The target was a MafI family immunity protein from Actinomycetes, possibly a single domain of it. Its binding site was largely helical, with acidic side chains interspersed among hydrophobic ones. The binder was a 119-residue nanobody, numbered sequentially along its chain.

Target sequence: MGEEVDFRQAQADILALLNESPITSGDVRADVRELVQVGELGLAFDTLCSWIFEDSLAISRHFYERLKVLGDELEEKAAVNRLDELIVE

Starting nanobody: QVQLVESGGGLVQPGGSLRLSCAASGFKLRFYYQYWVRQAPGKGPEWLSHMSRRKGKTKYTDSVKGRFTISRDNAKNTLYLQMNSLKPDDTAVYYCVAGRFFSEEFEYWGQGTQVTVSS

Predicted structure:
């Protein structure tokens, strides 16, 4: 179950996506990092995705595809469902 | 221990106002989405409003839009519902709910607080 997900790699992936994301709020970025640090990876991912969605922040197709892959790995597919609406080619 | 505790309900005359509070313990509200739900006698539950994690991103059902305002104080870990221009039809038990974004599963529910609007 959890052992097939490379936990360290998932932590690094969430942080990389956060750093590359259009999120500019220091408080939001700190919240995501806190959740990653305490091992709440699903909640961290959901937080990242929900802020992108709620602020209607533009993302590239490449960034979106990385979110999809990580969402599948974390069993957080619902978090990514509507983010394709924000893709700017 | 994870808890949501509603308070502030009571009896009020039509046209009056009430402010409901929902105090959370055991988890931080800012990591979840919050909802207010009410259930009147003989009716199904009505989902009134929600607040995203971001302050100022709110949605309301038509029956309360313009009269009710959801807000959150992250330092106090407390959700509020300001209810103005109350009508007899607003009589119900009011619940606060905290859930995840895009989740159809609701993580935490309060016990409810009764609001009665009667002349």
């Amino acid at each position: 179950m959890g052992e097939e997900v490379d936990f360290r790699q998932a932590q690094a992936d969430i942080l990389a996506l956060l750093n590359e994301s259009p999120i500019t709020s220091g408080d939001v970025r700190a919240d995501v990092r806190e959740l990653v640090q305490v091992g709440e990876l699903g909640l961290a991912f959901d937080t990242l995705c929900s802020w992108i969605f709620e602020d209607s922040l533009a993302i590239s197709r490449h960034f979106y595809e990385r979110l999809k892959v990580l969402g599948d790995e974390l069993e957080e597919k619902a978090a990514v469902n509507r983010l394709d609406e924000l893709i700017v080619e | 221990q994870v808890q949501l505790v509603e308070s502030g309900g009571g009896l009020v005359q039509p046209g009056g106002s009430l402010r409901l509070s929902c105090a959370a313990s055991g988890f931080k509200l800012r990591f979840y989405y919050q909802y207010w739900v009410r259930q009147a006698p003989g009716k199904g539950p009505e989902w009134l409003s929600h607040m995203s994690r971001r302050k100022g991103k709110t949605k309301y059902t038509d029956s309360v839009k313009g009269r009710f305002t959801i807000s959150r104080d992250n330092a106090k870990n407390t959700l509020y519902l300001q209810m103005n221009s109350l009508k007899p039809d607003d009589t119900a038990v009011y619940y606060c709910v905290a859930g995840r974004f895009f989740s159809e599963e609701f993580e935490y529910w309060g016990q409810g607080t009764q609001v009665t609007v009667s002349s």

All structures and binding effects were evaluated computationally, and none was measured. Each variant was built on, and compared with, the best design so far, termed the template. Mutated residues belonged to the binder, and their contact partners to the target.

## Variant 1

Arginine 54 to tyrosine (CDR2) and glutamate 105 to lysine (CDR3) were introduced into the starting design, which could not be placed reliably on the target. The variant was predicted to bind better and became the template. Tyr54 packed against the target's Val28, Thr47 and Trp51 and hydrogen-bonded to Asp31, while Lys105 formed a salt bridge with Glu76. Aromatic packing and charge complementarity may both have contributed.

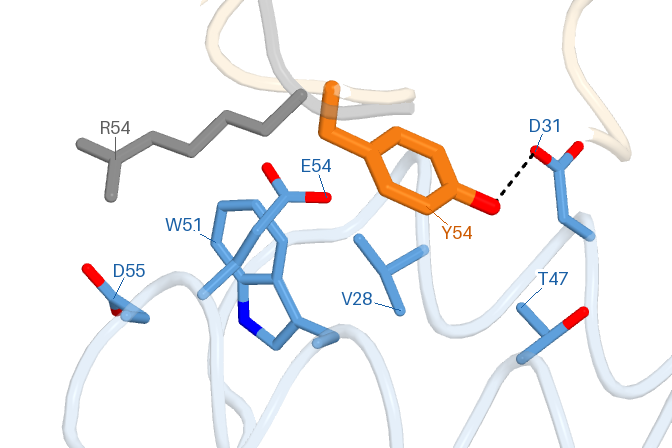
Arginine 54 to tyrosine near target Val28, Asp31, Thr47 and Trp51, with the old side chain gray, the new one orange and target residues blue. Throughout, dashed lines are the polar contacts of just the one model drawn; the text follows the consensus of the predictions, so the two can differ.

## Variant 2

Serine 52 to lysine (CDR2) replaced a hydrogen-bond partner of target Glu54, and arginine 100 to tyrosine (CDR3) replaced a residue that lay against Leu43 and Asp46 and paired with Glu76. The modelled interface was plausibly less stable. Lys52 bridged to Glu54 and Tyr100 contacted Gly42, Leu43 and Asp46, but binder residues 53 and 55 lost backbone hydrogen bonds to Glu54, suggesting that lysine displaced CDR2.

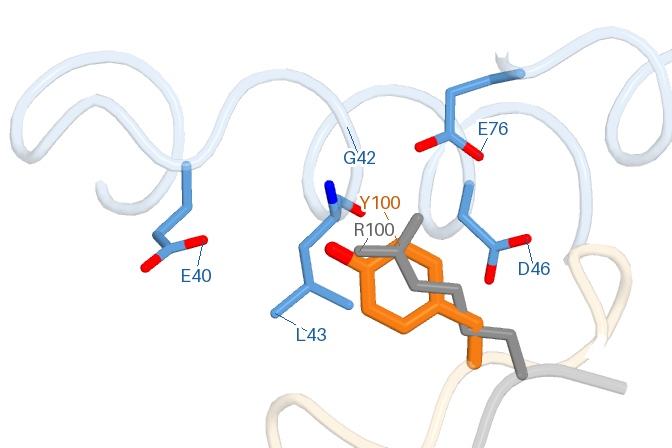
Arginine 100 to tyrosine near target Gly42, Leu43, Asp46 and Glu76.

## Variant 3

Lysine 28 to glycine (CDR1) and arginine 100 to histidine changed the salt-bridge partners of Glu34 and Glu76, respectively. This nanobody was expected to bind more loosely. No dependable binding mode emerged, perhaps because two positive charges were withdrawn from an acidic surface.

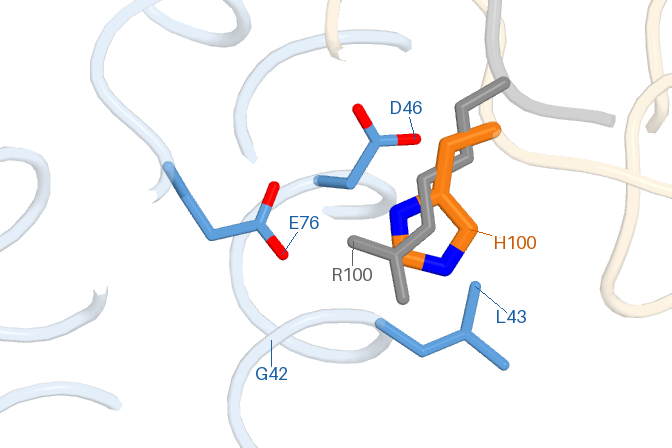
Arginine 100 to histidine near target Leu43, Asp46 and Glu76.

## Variant 4

Arginine 53 to threonine (CDR2) was combined with arginine 100 to aspartate. Arg53 had bridged to Asp46 and hydrogen-bonded to Thr47 and Glu54, while Arg100 had paired with Glu76. The calculations indicated that these mutations strongly disfavored complex formation. The orientation became uncertain, and Asp100 may have been repelled by target Asp46 and Glu76.

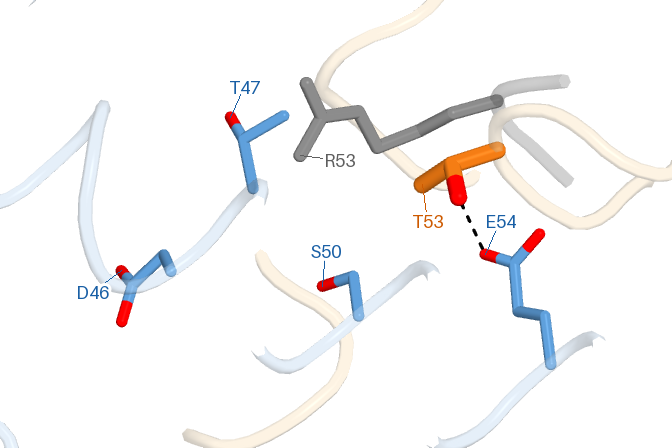
Arginine 53 to threonine near target Asp46, Thr47, Ser50 and Glu54.

## Variant 5

Tyrosine 54 to tryptophan enlarged the ring touching Val28, Thr47 and Trp51, and arginine 100 to glutamate reversed the charge facing Glu76. The variant was predicted to bind worse and was dropped. Its placement was unresolved. Tryptophan lacked the hydroxyl suited to target Asp31, although repulsion at position 100 could equally have been responsible.

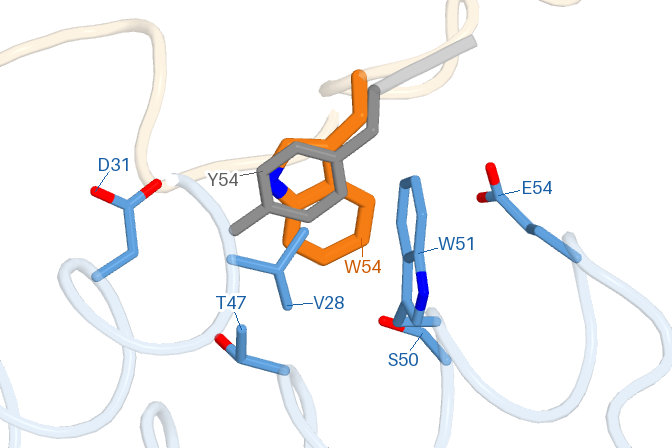
Tyrosine 54 to tryptophan near target Val28, Asp31, Thr47 and Trp51.

## Variant 6

Tyrosine 54 to isoleucine removed the ring beside Trp51 and Asp31, while phenylalanine 102 to tyrosine (CDR3) altered a residue resting on Phe53, Asn81 and Arg82. The computed interface was plausibly less stable. With no reliable geometry, the cause remained open between lost aromatic contact and a poorly accommodated hydroxyl at position 102.

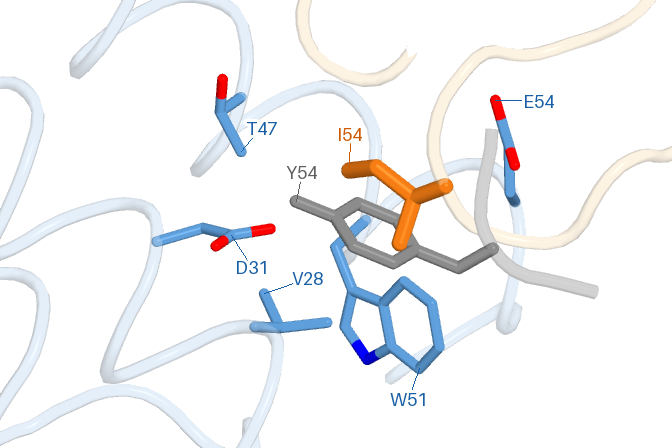
Tyrosine 54 to isoleucine near target Val28, Asp31, Thr47 and Trp51.

## Variant 7

Lysine 28 to threonine and arginine 100 to glycine again replaced the partners of Glu34 and Glu76. Much looser binding was predicted, and the complex was poorly defined. Besides lacking charge, glycine offered no side chain to cover target Leu43 and may have made CDR3 more flexible.

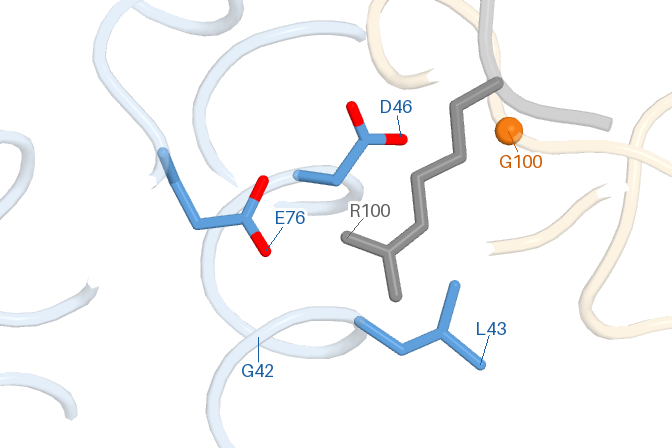
Arginine 100 to glycine near target Leu43, Asp46 and Glu76.

## Variant 8

Arginine 53 to asparagine replaced the partner of Asp46 and Thr47, and phenylalanine 102 to valine shrank the residue against Phe53, Asn81 and Arg82. The calculations indicated that the pair was roughly neutral toward complex formation, and the template was retained. Asn53 only grazed Glu54, whereas Val102 met Ser50, Phe53, Ala79 and Arg82, and binder Ser103 gained a hydrogen bond to Asp46. Gains in CDR3 may have offset the lost salt bridge.

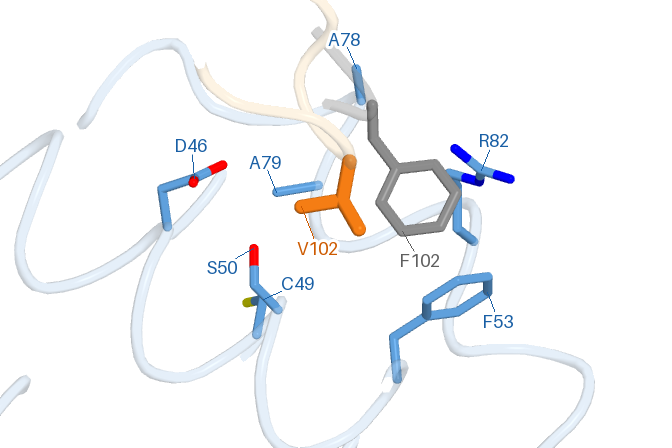
Phenylalanine 102 to valine near target Ser50, Phe53, Ala79 and Arg82.

## Variant 9

Tyrosine 54 to arginine restored the original residue opposite Val28, Thr47 and Trp51, and arginine 100 to tyrosine replaced the partner of Glu76. The variant was expected to bind worse and was discarded. Tyr100 again met Gly42, Leu43 and Asp46, while Arg54 turned to Asp27 and Asp31. These new salt bridges apparently did not compensate for the lost aromatic packing and Glu76 pairing.

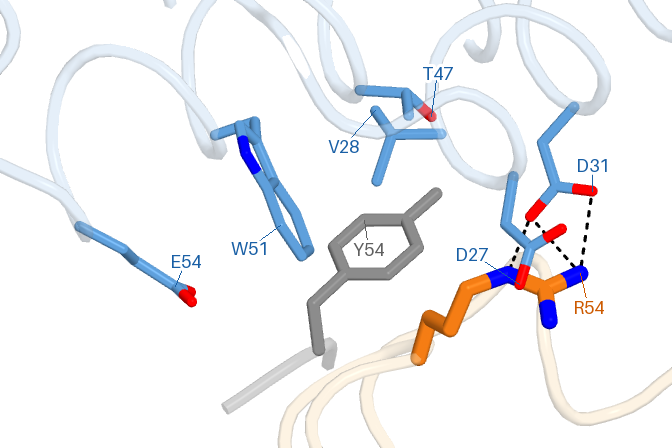
Tyrosine 54 to arginine near target Asp27, Val28, Asp31 and Trp51.

## Variant 10

Arginine 30 to lysine (CDR1) modified a salt bridge with target Asp31, and serine 103 to phenylalanine (CDR3) enlarged a residue that just reached Ala78. The predicted interface was much less stable, with no trustworthy arrangement of the chains. Because lysine preserved the charge, crowding by Phe103 seemed the likelier cause, although this was not isolated.

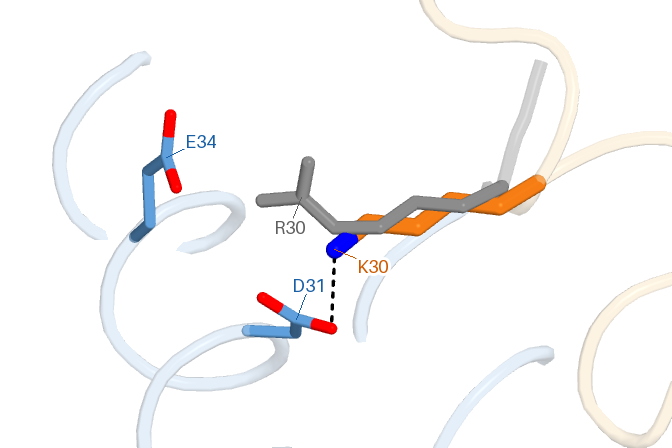
Arginine 30 to lysine near target Asp31 and Glu34.

## Variant 11

Tyrosine 32 to valine (CDR1) shortened a residue touching Leu43. Lysine 55 to tyrosine (CDR2) replaced one that lay along Trp51 and bridged to Asp55. The nanobody was predicted to bind far more loosely and could not be positioned with confidence. Lysine's apolar stem and charged tip had probably suited this pair of target residues better than a neutral ring.

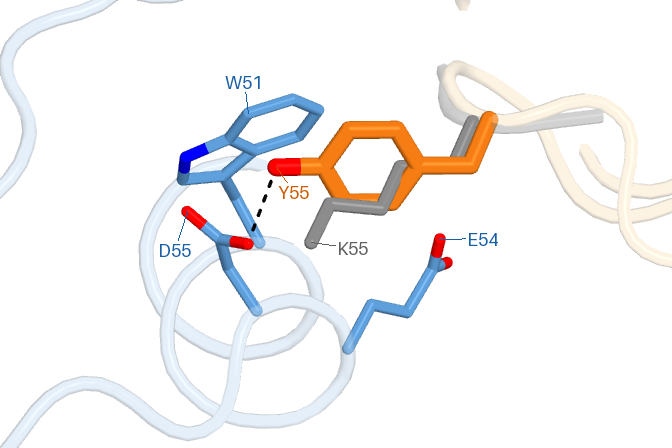
Lysine 55 to tyrosine near target Trp51, Glu54 and Asp55.

## Variant 12

Tyrosine 33 to glutamate (CDR1) changed a residue in marginal contact with Ser50 and Glu54, and arginine 100 to tyrosine replaced the one spanning Leu43, Asp46 and Glu76. The calculations indicated that the pair favored complex formation, and it entered the template. Tyr100 covered Gly42, Leu43, Asp46 and Glu76 and hydrogen-bonded to the Leu43 backbone. Glu33 sat near the like-charged target Glu54, so its contacts did not explain the gain. Given variants 2 and 9, the value of Tyr100 appeared to depend on the accompanying mutation.

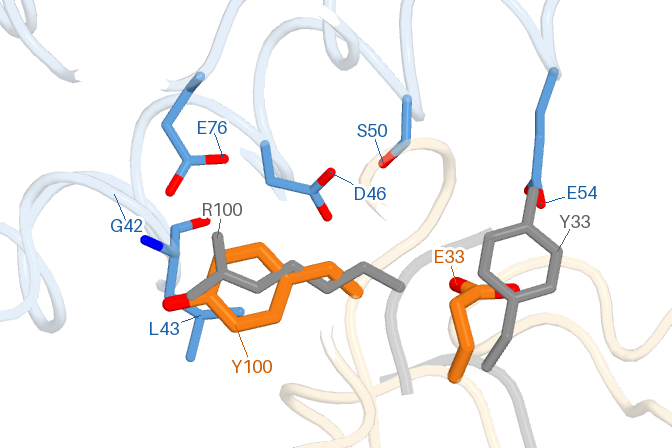
Arginine 100 to tyrosine and tyrosine 33 to glutamate near target Leu43, Asp46, Glu54 and Glu76.

## Variant 13

Phenylalanine 31 to histidine (CDR1) altered a ring lying on Asp31, Glu34 and Leu35, and serine 103 to threonine modified a residue now hydrogen-bonded to Glu76. The variant was predicted to bind far worse and was rejected. His31 lost Glu34, and Thr103 touched Glu76 and Ala78 without the hydrogen bond. A more polar ring and an added methyl group may each have impaired the fit.

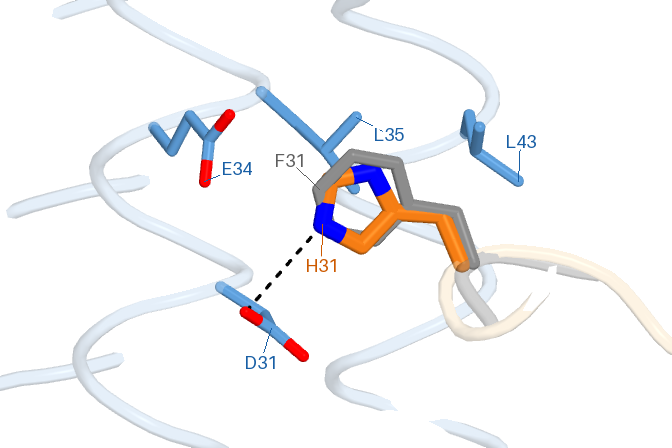
Phenylalanine 31 to histidine near target Asp31, Glu34 and Leu35.

## Variant 14

Phenylalanine 31 to proline removed the aromatic ring beside Leu35, while phenylalanine 101 to tyrosine (CDR3) extended one touching Ser50, Phe53 and Glu54. The modelled interface was plausibly less stable. Pro31 made only glancing contacts, and Tyr101 hydrogen-bonded to Glu54 but left Phe53. Hydrophobic contact was probably worth more here than the added hydrogen bond.

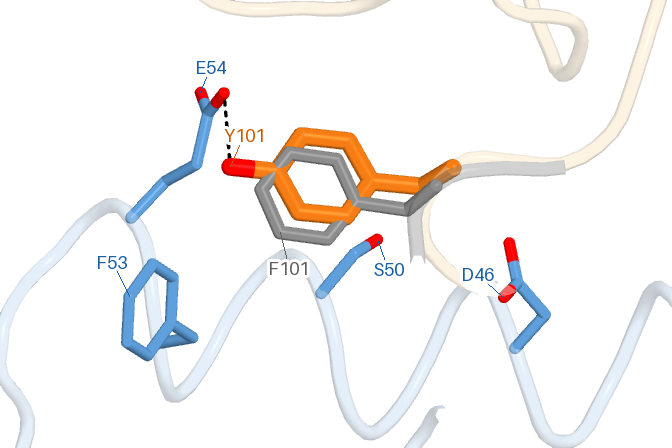
Phenylalanine 101 to tyrosine near target Ser50, Phe53 and Glu54.

## Variant 15

Phenylalanine 31 to histidine, opposite Asp31, Glu34 and Leu35, was paired with lysine 105 to arginine, at a residue that bonded to Glu76 and the Glu75 backbone. Looser binding was predicted. His31 retained only Leu35, and Arg105 kept the salt bridge but lost the backbone bond. Together with variants 13 and 14, this suggested a preference for a large apolar ring at position 31.

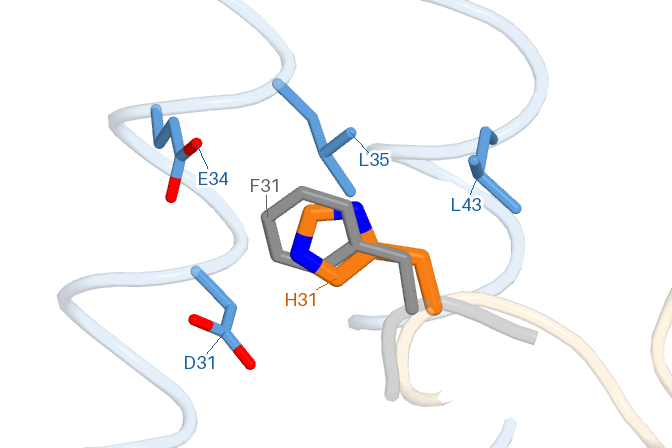
Phenylalanine 31 to histidine near target Asp31, Glu34, Leu35 and Leu43.

## Variant 16

Tyrosine 100 to leucine and phenylalanine 102 to leucine replaced two rings, the first contacting Gly42, Leu43, Asp46 and Glu76, the second Phe53, Ala78, Ala79 and Asn81. The calculations indicated that these mutations favored complex formation, and both were carried forward. Leu100 rested on Leu43 and Asp46, Leu102 reached Cys49, Phe53, Ala79 and Arg82, and binder Phe31 gained Leu43. The smaller aliphatic side chains may have seated more closely between the target's helices.

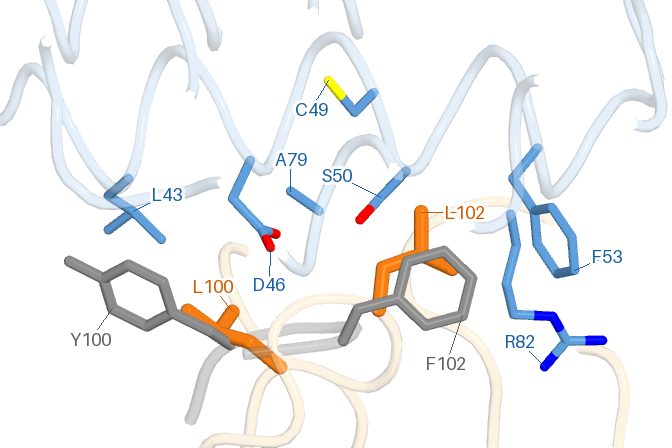
Tyrosine 100 to leucine and phenylalanine 102 to leucine near target Leu43, Cys49, Phe53 and Ala79.

## Variant 17

Tyrosine 32 to glutamate and serine 52 to arginine replaced residues contacting target Leu43 and Glu54, respectively. The variant was expected to bind far worse and was dropped. No convincing complex was obtained, possibly because a carboxylate faced hydrophobic Leu43 while arginine crowded the space serine had occupied.

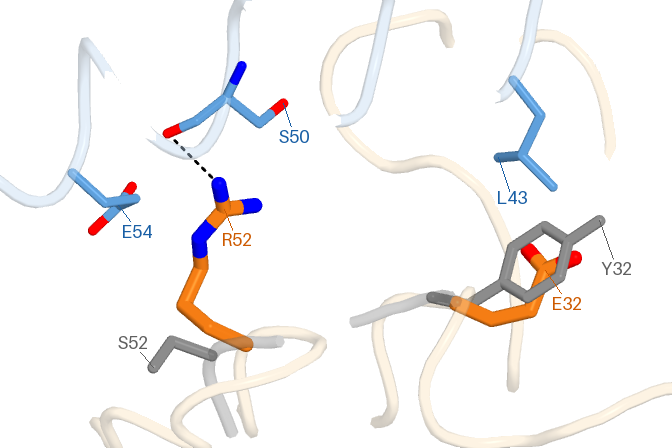
Serine 52 to arginine and tyrosine 32 to glutamate near target Leu43, Ser50 and Glu54.

## Variant 18

Serine 52 to lysine, beside target Glu54, was combined with leucine 100 to tyrosine, beside Leu43 and Asp46. The computed interface was much less stable. Lys52 formed a salt bridge and Tyr100 regained Gly42 and Glu76, but binder residues 54 and 55 lost backbone hydrogen bonds to Glu54, and Phe31 left Leu43. As in variant 2, a long side chain at position 52 probably disturbed CDR2.

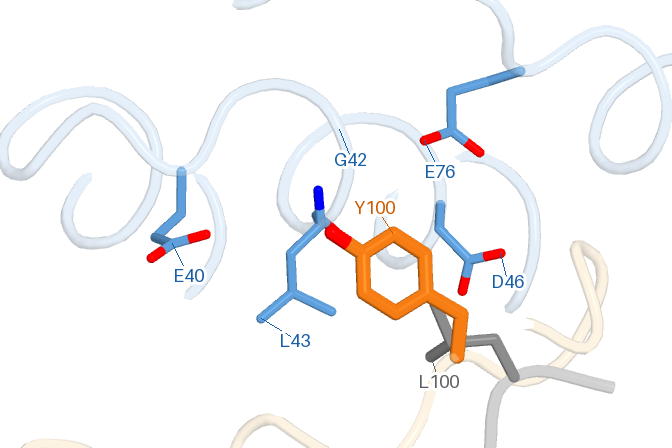
Leucine 100 to tyrosine near target Gly42, Leu43, Asp46 and Glu76.

## The final design and the target's preferences

Variant 16 was the best design overall, differing from the start by Glu33, Tyr54, Leu100, Leu102 and Lys105. It was predicted to bind far better than the start, although its modelled interface was only moderately confident.

Final sequence: QVQLVESGGGLVQPGGSLRLSCAASGFKLRFYEQYWVRQAPGKGPEWLSHMSRYKGKTKYTDSVKGRFTISRDNAKNTLYLQMNSLKPDDTAVYYCVAGLFLSEKFEYWGQGTQVTVSS

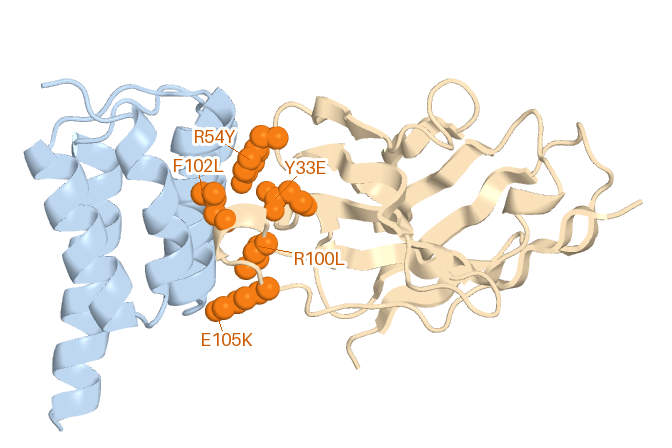
The final complex, with the target pale blue, the binder pale orange and side chains differing from the start as orange spheres.

Because mutations were always paired, individual preferences remained inferences. The predictions favored hydrophobic contacts supported by positive charges. On the binder, Phe31 and Tyr32 covered the region around target Leu35 and Leu43, Tyr54 lay against Val28 and Trp51, and Leu100, Phe101 and Leu102 spanned Leu43, Cys49, Phe53 and Ala79. Basic binder residues met the target's carboxylates: Lys28 and Arg30 at Glu34 and Asp31, Lys55 at Asp55, Lys105 at Glu76, and the apparently more replaceable Arg53 at Asp46. Small serines suited positions 52 and 103, and Glu33 was tolerated for unclear reasons.

The predictions disfavored variants with long basic residues at 52, larger residues at 103, acidic residues, glycine or histidine at 100, or replacements for Phe31, Tyr32 or Tyr54. Despite the target's acidity, added salt bridges brought no predicted benefit when packing or backbone hydrogen bonds were lost alongside them.